# Shaping a minibinder against a DNA repair methyltransferase

The target is methylated-DNA--[protein]-cysteine S-methyltransferase from Companilactobacillus: MFTRIYYHIYSFKDHKYVVGATEKGLSFVGSRDQGLEEIRQFYSGAKLVDAEQMVNKYANQIGEYLEGERQEFTLKLDVSGTKFQESVWEQLKKIPYGKTNSYTEIAQAIGNPKAVRAVGSAIGKNPVLIVVPCHRVITKDQQLGNYRGGLAMKRELLTLEGAIDQ

The starting design is an 89-residue minibinder: MSRRRRRRFALSEEQLDNIRNLDDFAHVHGMAMNNLEHAEGEDAEERYEFYRRGFRRFYRRKRDELDEEEREEFDELMESLAEVARERQ

Predicted structure:
Amino acid sequence: MFTRIYYHIYSFKDHKYVVGATEKGLSFVGSRDQGLEEIRQFYSGAKLVDAEQMVNKYANQIGEYLEGERQEFTLKLDVSGTKFQESVWEQLKKIPYGKTNSYTEIAQAIGNPKAVRAVGSAIGKNPVLIVVPCHRVITKDQQLGNYRGGLAMKRELLTLEGAIDQ
Amino acid sequence: MSRRRRRRFALSEEQLDNIRNLDDFAHVHGMAMNNLEHAEGEDAEERYEFYRRGFRRFYRRKRDELDEEEREEFDELMESLAEVARERQ
């Protein structure tokens, strides 16, 4: 694999985020304060090039979202996975701001209601936090569960969106 | 040392101990699989043991709440993790 990933590290509020993209679109939005180790774990064969001019447009919308000024993104993505993984990630993007879905609801929506565990696994492999809103998936019993960005980040995003009261 | 390196992984031990049900486990398993798939050698072995031990703690906490099919699904996900670990060592 000879993919080139352009990235830059942005400060939003009191945290740093890696934002990465190819020439085709946004490919990575990282957990808070994880540096380059996290993106390397998603794109181990890629050449990482620090080039703010290539990613700034994505980071601007992410910053606006984190400030509560944006509820929807108009960003082109460049993510790849199995056909199944990509169908799950596309379904995540349809969850409205301020709403949540269960893992079972996602499995039903992609036409594979028996694949709840595979859906969960695909969600856990999401390379683009925030913009592909896996934080909006919670358990049937309304517990937050887990999140690559950590439960503190998940709770903050859901609170920002008014999806939970905490 | 291991606490500082684990901040660079998808999950901390505390996050593994907060897995509450099989749906959440599957999500966390996907994060672990991705993290493990990009490691090799001793690093892969260390990551595998970290995730395996956390997932076994989840199972001990919750096995009485899982039905037979769910227990089989847990076993399948654990075997897939072990398979990746073997491939990366």
């Amino acid at each position: 694999m000879f993919t080139r990933i352009y990235y830059h590290i942005y400060s939003f509020k009191d945290h740093k985020y890696v934002v990465g993209a190819t020439e085709k679109g946004l490919s990575f939005v990282g957990s808070r304060d994880q540096g380059l180790e996290e993106i390397r774990q998603f794109y181990s064969g890629a050449k990482l090039v620090d080039a703010e001019q290539m990613v700034n447009k994505y980071a601007n919308q992410i910053g606006e979202y984190l400030e509560g000024e944006r509820q929807e993104f108009t960003l082109k993505l460049d993510v790849s996975g199995t056909k199944f993984q990509e169908s799950v990630w596309e379904q995540l993007k349809k969850i409205p701001y301020g709403k949540t879905n269960s893992y079972t609801e996602i499995a039903q929506a992609i036409g594979n209601p028996k694949a709840v565990r595979a859906v969960g696994s695909a969600i856990g492999k999401n390379p683009v936090l925030i913009v592909v809103p896996c934080h909006r998936v919670i358990t049937k019993d309304q517990q937050l569960g887990n999140y690559r960005g950590g439960l503190a980040m998940k709770r903050e995003l859901l609170t920002l969106e008014g999806a939970i009261d905490q | 040392m291991s606490r500082r390196r684990r901040r660079r992984f998808a999950l901390s031990e505390e996050q593994l101990d907060n897995i509450r049900n099989l749906d959440d486990f599957a999500h966390v398993h996907g994060m672990a699989m991705n993290n493990l798939e990009h490691a090799e050698g001793e690093d892969a072995e260390e990551r595998y043991e970290f995730y395996r031990r956390g997932f076994r703690r989840f199972y001990r906490r919750k096995r009485d709440e899982l039905d037979e099919e769910e227990r089989e699904e847990f076993d399948e996900l654990m075997e897939s993790l072990a398979e990746v670990a073997r491939e990366r060592q």

The binder's helix 2 lies across a site that runs from the target's Tyr103 and Arg117, past the loop holding Gly145 to Arg148, to Gln41 and Phe42. Every structure and effect on binding here is computed by a prediction model, with nothing measured in a laboratory.

Each step edits the binder and is compared with the running best, initially the starting design.

## Along helix 2

Problem: What happens with aspartate 24 to asparagine and histidine 27 to valine, both in helix 2?

Solution: The pair comes out behind in the prediction, with no reliable placement on the target. Originally, Asp24 hydrogen-bonds to the backbone of target Asn146, and His27 to target Tyr103. Asparagine drops the charge and valine cannot make that side-chain bond, so either could be responsible.

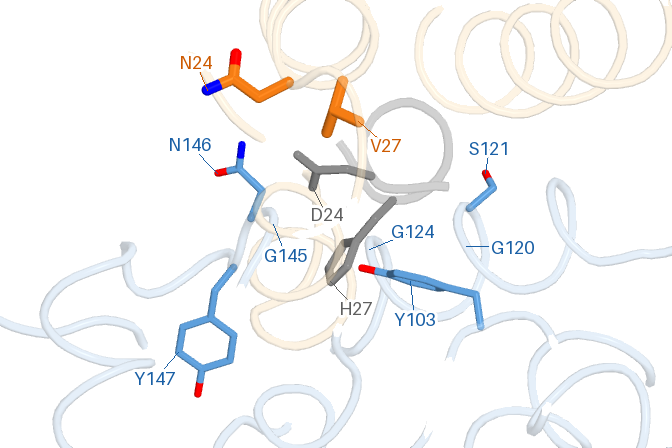
Asn24 and Val27 overlaid on the earlier pose near target Tyr103 and Asn146, with old side chains gray, new ones orange and target residues blue. In every panel, a dashed line is a polar contact in that particular model; the discussion ignores those that don't recur across predictions.

Problem: How about asparagine 35 to tyrosine in helix 2, with glutamate 76 to tyrosine in helix 4?

Solution: This comes out far ahead in the prediction and becomes the running best. Position 35 trades a hydrogen bond to target Gln41 for ring packing against Gln41 and Phe42. Position 76 makes no lasting contact either way, so Tyr35 is the likelier cause, though it is not tested alone.

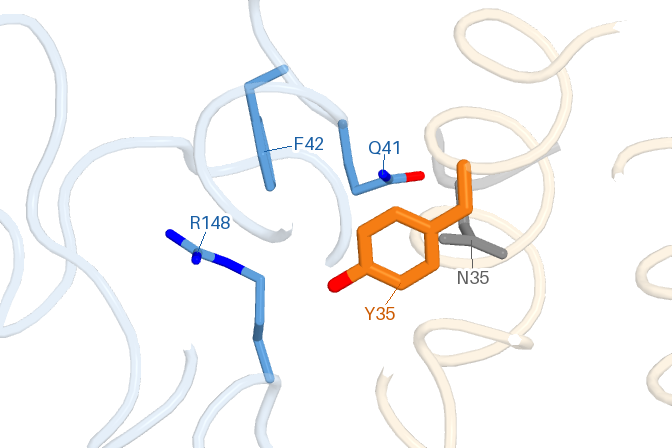
Asparagine 35 to tyrosine, beside target Gln41 and Phe42.

Problem: What follows from leucine 22 to phenylalanine and histidine 27 to aspartate?

Solution: The prediction puts them far behind, and the binder's position becomes uncertain. Leu22 normally rests on target Arg117, while His27 fits against target Tyr103, Gly120 and Ile123. Aspartate may cover that patch poorly, or phenylalanine may be too bulky.

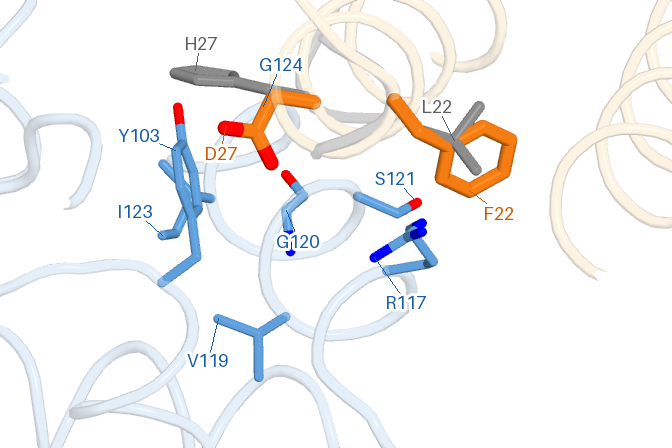
Phe22 and Asp27 overlaid on the earlier pose near target Arg117 and Tyr103.

Problem: And leucine 22 to methionine with aspartate 24 to glutamate?

Solution: These come out far behind in the prediction, without a dependable pose. Both keep their chemical character but grow longer, which may upset the fit of Leu22 on target Arg117 or Asp24 on target Gly145 and Asn146.

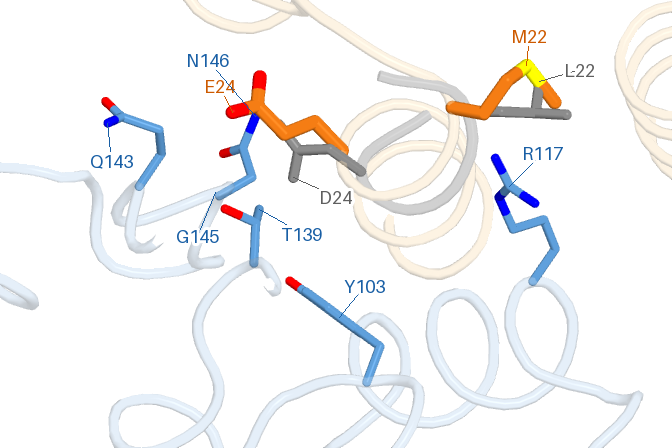
Met22 and Glu24 near target Arg117, Gly145 and Asn146.

Problem: What do arginine 7 to methionine, in the opening loop, and alanine 26 to leucine, in helix 2, do?

Solution: The variant falls far behind in the prediction and has no clear docking position. Arg7 only grazes target Gln34 and Glu37, whereas Ala26 sits against target Arg117. Crowding by leucine is a plausible explanation.

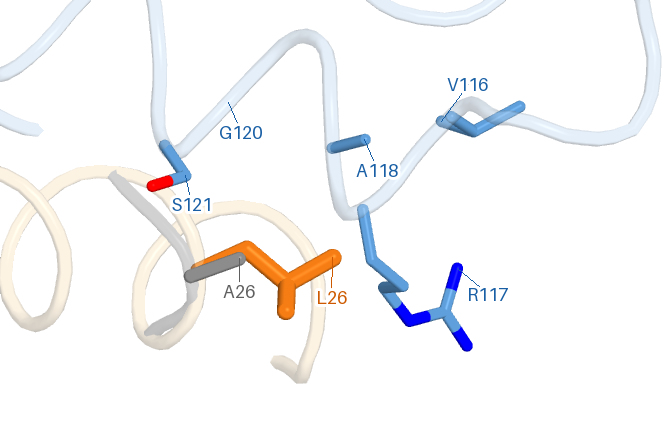
Leu26 overlaid on the earlier pose near target Arg117 and Gly120.

Problem: How does aspartate 24 to asparagine fare alongside tyrosine 35 to phenylalanine?

Solution: Far behind in the prediction, with no trustworthy pose. Asp24, bonded to target Asn146, loses its charge, and Tyr35, lying on target Gln41 and Phe42, loses its hydroxyl. Asn24 also appears in the first step, which casts suspicion on it.

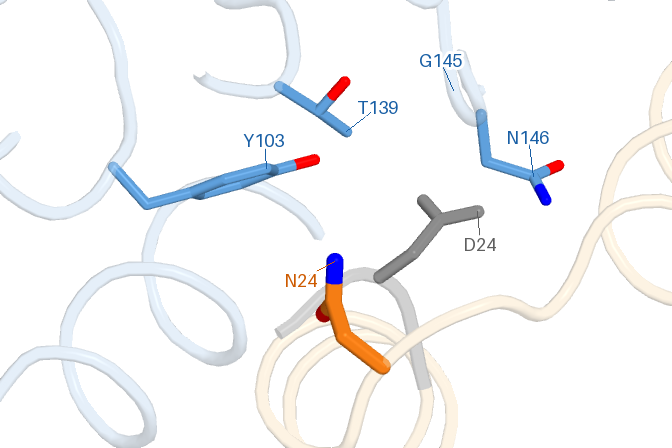
Asn24 overlaid on the earlier pose near target Gly145 and Asn146.

## Helix 4 and the flanks of helix 2

Problem: What does leucine 77 to tyrosine do in helix 4?

Solution: It comes out behind in the prediction. Leu77 has no regular target partner, while Tyr77 reaches target Arg117, and binder Met31 gains contact with target Asn146. These added contacts do not explain the setback.

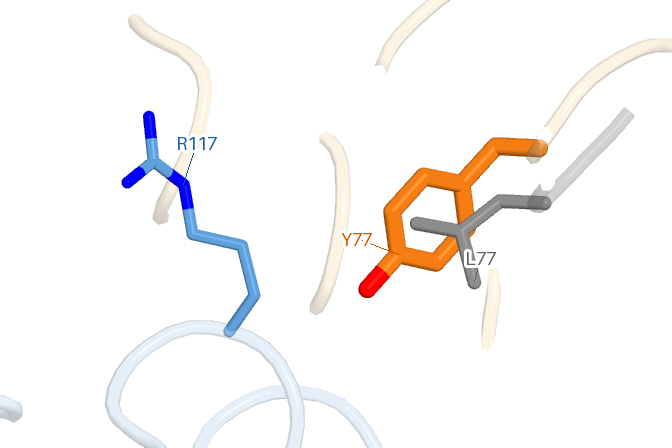
Leucine 77 to tyrosine, beside target Arg117.

Problem: What about leucine 22 to glutamate with histidine 27 to tryptophan?

Solution: The pair lands far behind in the prediction, its placement unresolved. Glutamate could in principle pair with target Arg117, but it gives up leucine's nonpolar surface. Tryptophan may be too large for histidine's spot by target Tyr103 and Ile123.

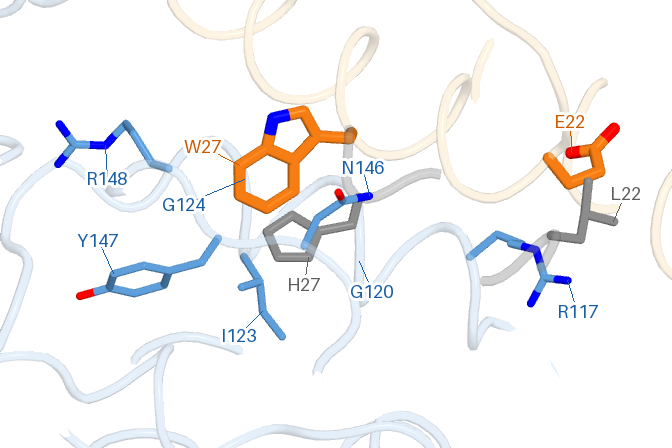
Glu22 and Trp27 near target Arg117, Gly120 and Ile123.

Problem: Where do leucine 22 to aspartate and asparagine 34 to tyrosine, both in helix 2, leave the design?

Solution: They leave it far behind in the prediction, with no convincing pose. Asn34 only brushes target Gln41, Phe42 and Lys125, and a ring may not fit there. Losing Leu22 against target Arg117 could also account for the result.

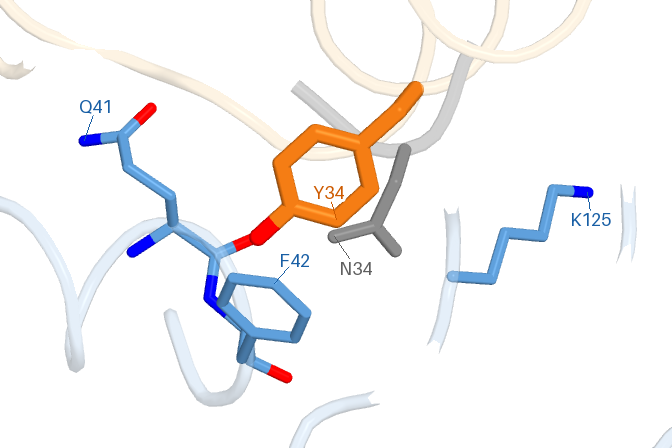
Tyr34 overlaid on the earlier pose near target Gln41, Phe42 and Lys125.

## The opening loop and the central contacts

Problem: What comes of alanine 10 to leucine in the opening loop, with methionine 33 to alanine in helix 2?

Solution: The pair comes out ahead in the prediction and is carried forward. Leu10 packs against target Gln41, which alanine hardly reaches, while position 33 gives up a faint contact with target Lys125. The extra packing may help, but the two edits cannot be separated.

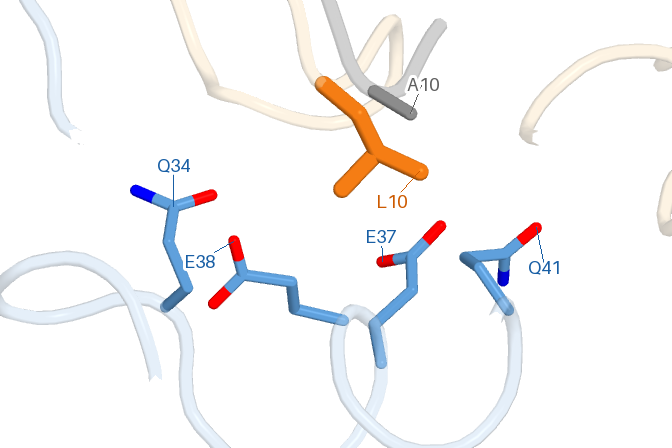
Alanine 10 to leucine, beside target Glu37 and Gln41.

Problem: What does aspartate 24 to glutamate do alone?

Solution: It comes out far behind in the prediction. Glu24 still touches target Gly145 but loses the hydrogen bond to the Asn146 backbone. Binder Gln15 and Asn18 also lose their bonds to that target loop, suggesting that one extra carbon disturbs a whole network.

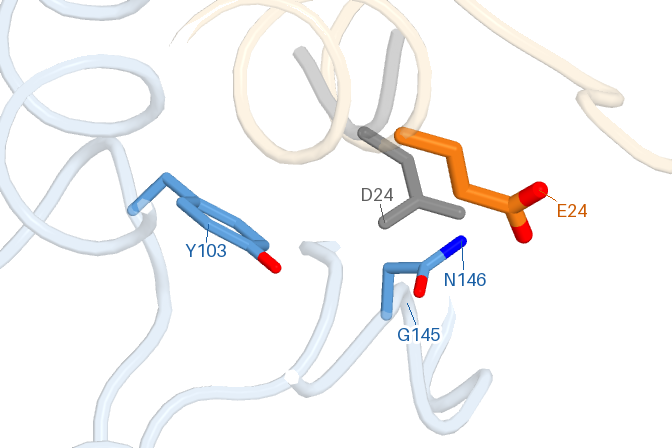
Aspartate 24 to glutamate, near target Tyr103, Gly145 and Asn146.

Problem: And arginine 7 to glycine, in the opening loop?

Solution: The prediction places it ahead, making it the running best. A marginal contact with target Gln34 disappears, while binder Arg6 gains a hydrogen bond to target Ser31 and binder Asp23 meets target Val116. Glycine's flexibility may let the loop settle differently.

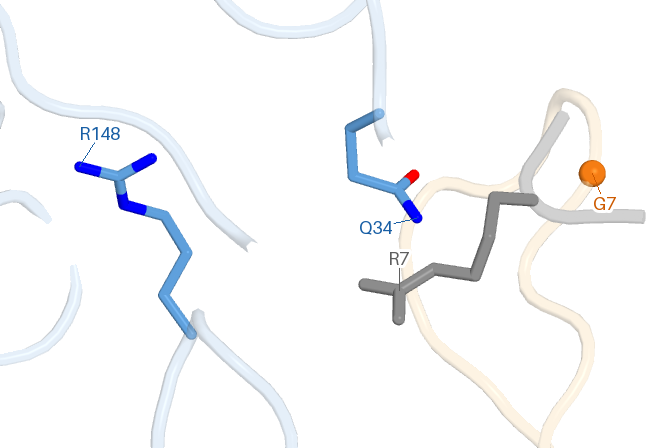
Arginine 7 to glycine, near target Gln34 and Arg148.

Problem: How does alanine 26 to glutamate play out in helix 2?

Solution: It comes out far behind in the prediction, with no assured pose. Ala26 touches target Arg117, so an acid looks attractive. But glutamate, like leucine earlier, is much larger than alanine, and space probably matters more than charge here.

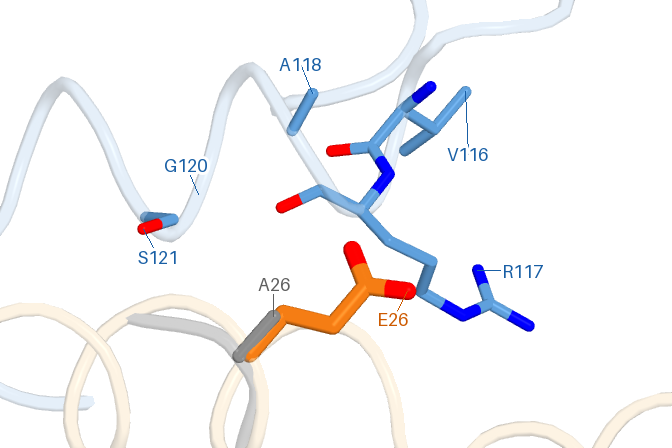
Glu26 overlaid on the earlier pose near target Arg117 and Ser121.

## Around the rim and across the center

Problem: What if aspartate 24 to glutamate accompanies arginine 47 to methionine, in helix 3?

Solution: The variant trails far behind in the prediction and cannot be placed reliably. Methionine cannot reproduce Arg47's salt bridge to target Glu37 or its hydrogen bond to target Gln41. Glu24 is already costly alone, so Arg47's importance remains open.

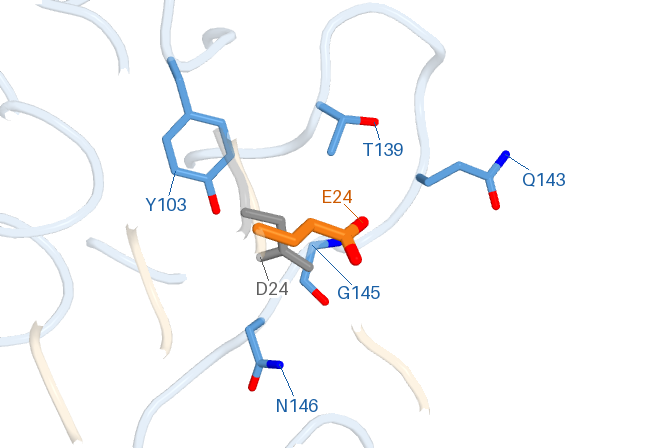
Aspartate 24 to glutamate, near target Tyr103 and Asn146.

Problem: What about arginine 6 to aspartate in the opening loop, with methionine 31 to proline in helix 2?

Solution: Together they come out far behind in the prediction, with the pose in doubt. Arg6 bonds to target Ser31 and the Arg148 backbone, and Met31 covers target Gly124, Tyr147 and Arg148. Aspartate is shorter and oppositely charged, while proline tends to break helices, so either could hurt.

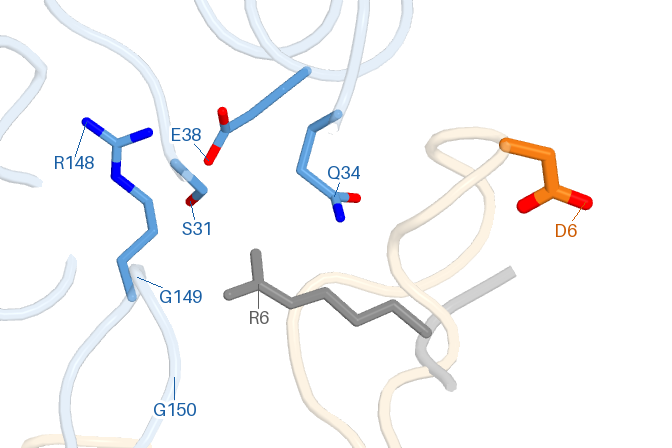
Asp6 overlaid on the earlier pose near target Ser31, Gln34 and Arg148.

Problem: What does leucine 10 to tyrosine change?

Solution: It comes out level in the prediction, so Leu10 stays. Tyr10 keeps the packing on target Gln41, adds a hydrogen bond to it and reaches target Glu37. Binder Glu14 and Asn18 meanwhile lose contact with target Leu151, so gains and losses may cancel.

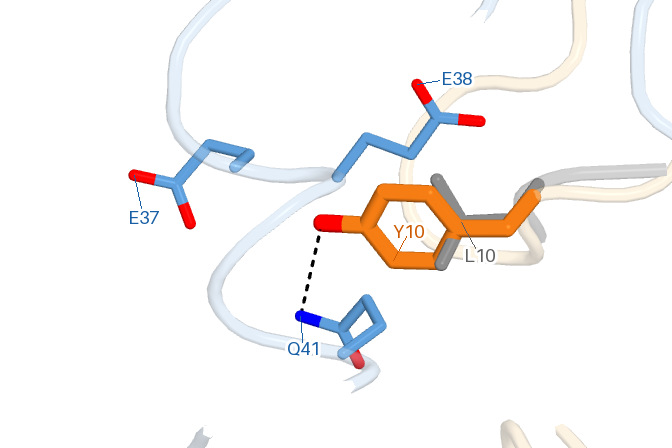
Leucine 10 to tyrosine, beside target Glu37 and Gln41.

Problem: How do alanine 26 to valine and glycine 30 to serine fare in helix 2?

Solution: The prediction leaves them far behind, without a credible pose. Ala26 abuts target Arg117, and Gly30 skims target Ser121, Gly124 and Lys125. Even modest growth may hold the helix off this surface.

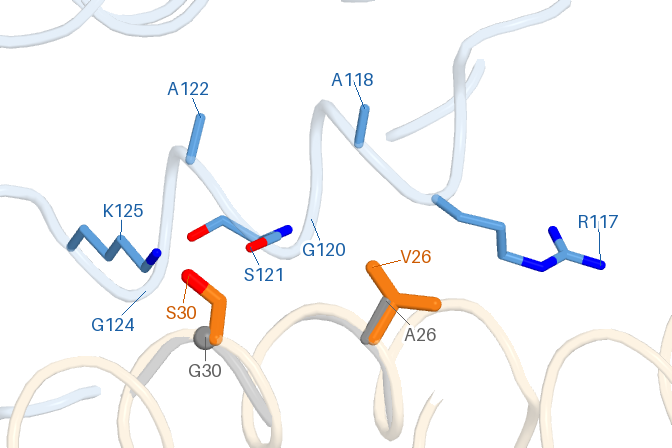
Val26 and Ser30 overlaid on the earlier pose near target Arg117, Ser121 and Gly124.

## What this target wants

The best design carries Gly7, Leu10, Ala33, Tyr35 and Tyr76, and comes out far ahead of the start in the prediction, with a confidently modelled interface: MSRRRRGRFLLSEEQLDNIRNLDDFAHVHGMAANYLEHAEGEDAEERYEFYRRGFRRFYRRKRDELDEEEREEFDYLMESLAEVARERQ

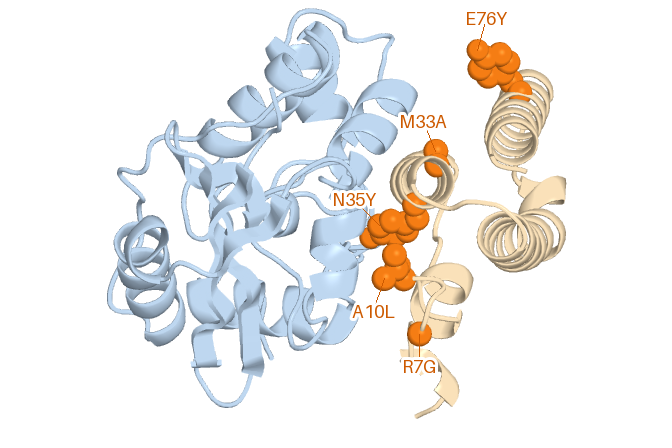
The final complex, with the target pale blue, the binder pale orange and changed side chains as orange spheres.

The predictions favor preserving the center of helix 2. The clearest preferences are a short acid at binder position 24, bonded to target Tyr103 and Asn146, and a small alanine at 26. They also favor keeping Leu22 against target Arg117, His27 against target Tyr103 and Ile123, a bare Gly30, and Met31 against target Tyr147, although these are only edited in pairs. Binder Asp23, Glu70 and Glu73, never edited, form salt bridges with target Arg117.

The modelled gains come at the edges, with tyrosine at 35 and leucine at 10 packing on target Gln41, and glycine at 7 beside the binder's Arg6. The predictions argue against lengthening Asp24, enlarging Ala26 or placing tyrosine at 77, and show that an added contact need not make a better design.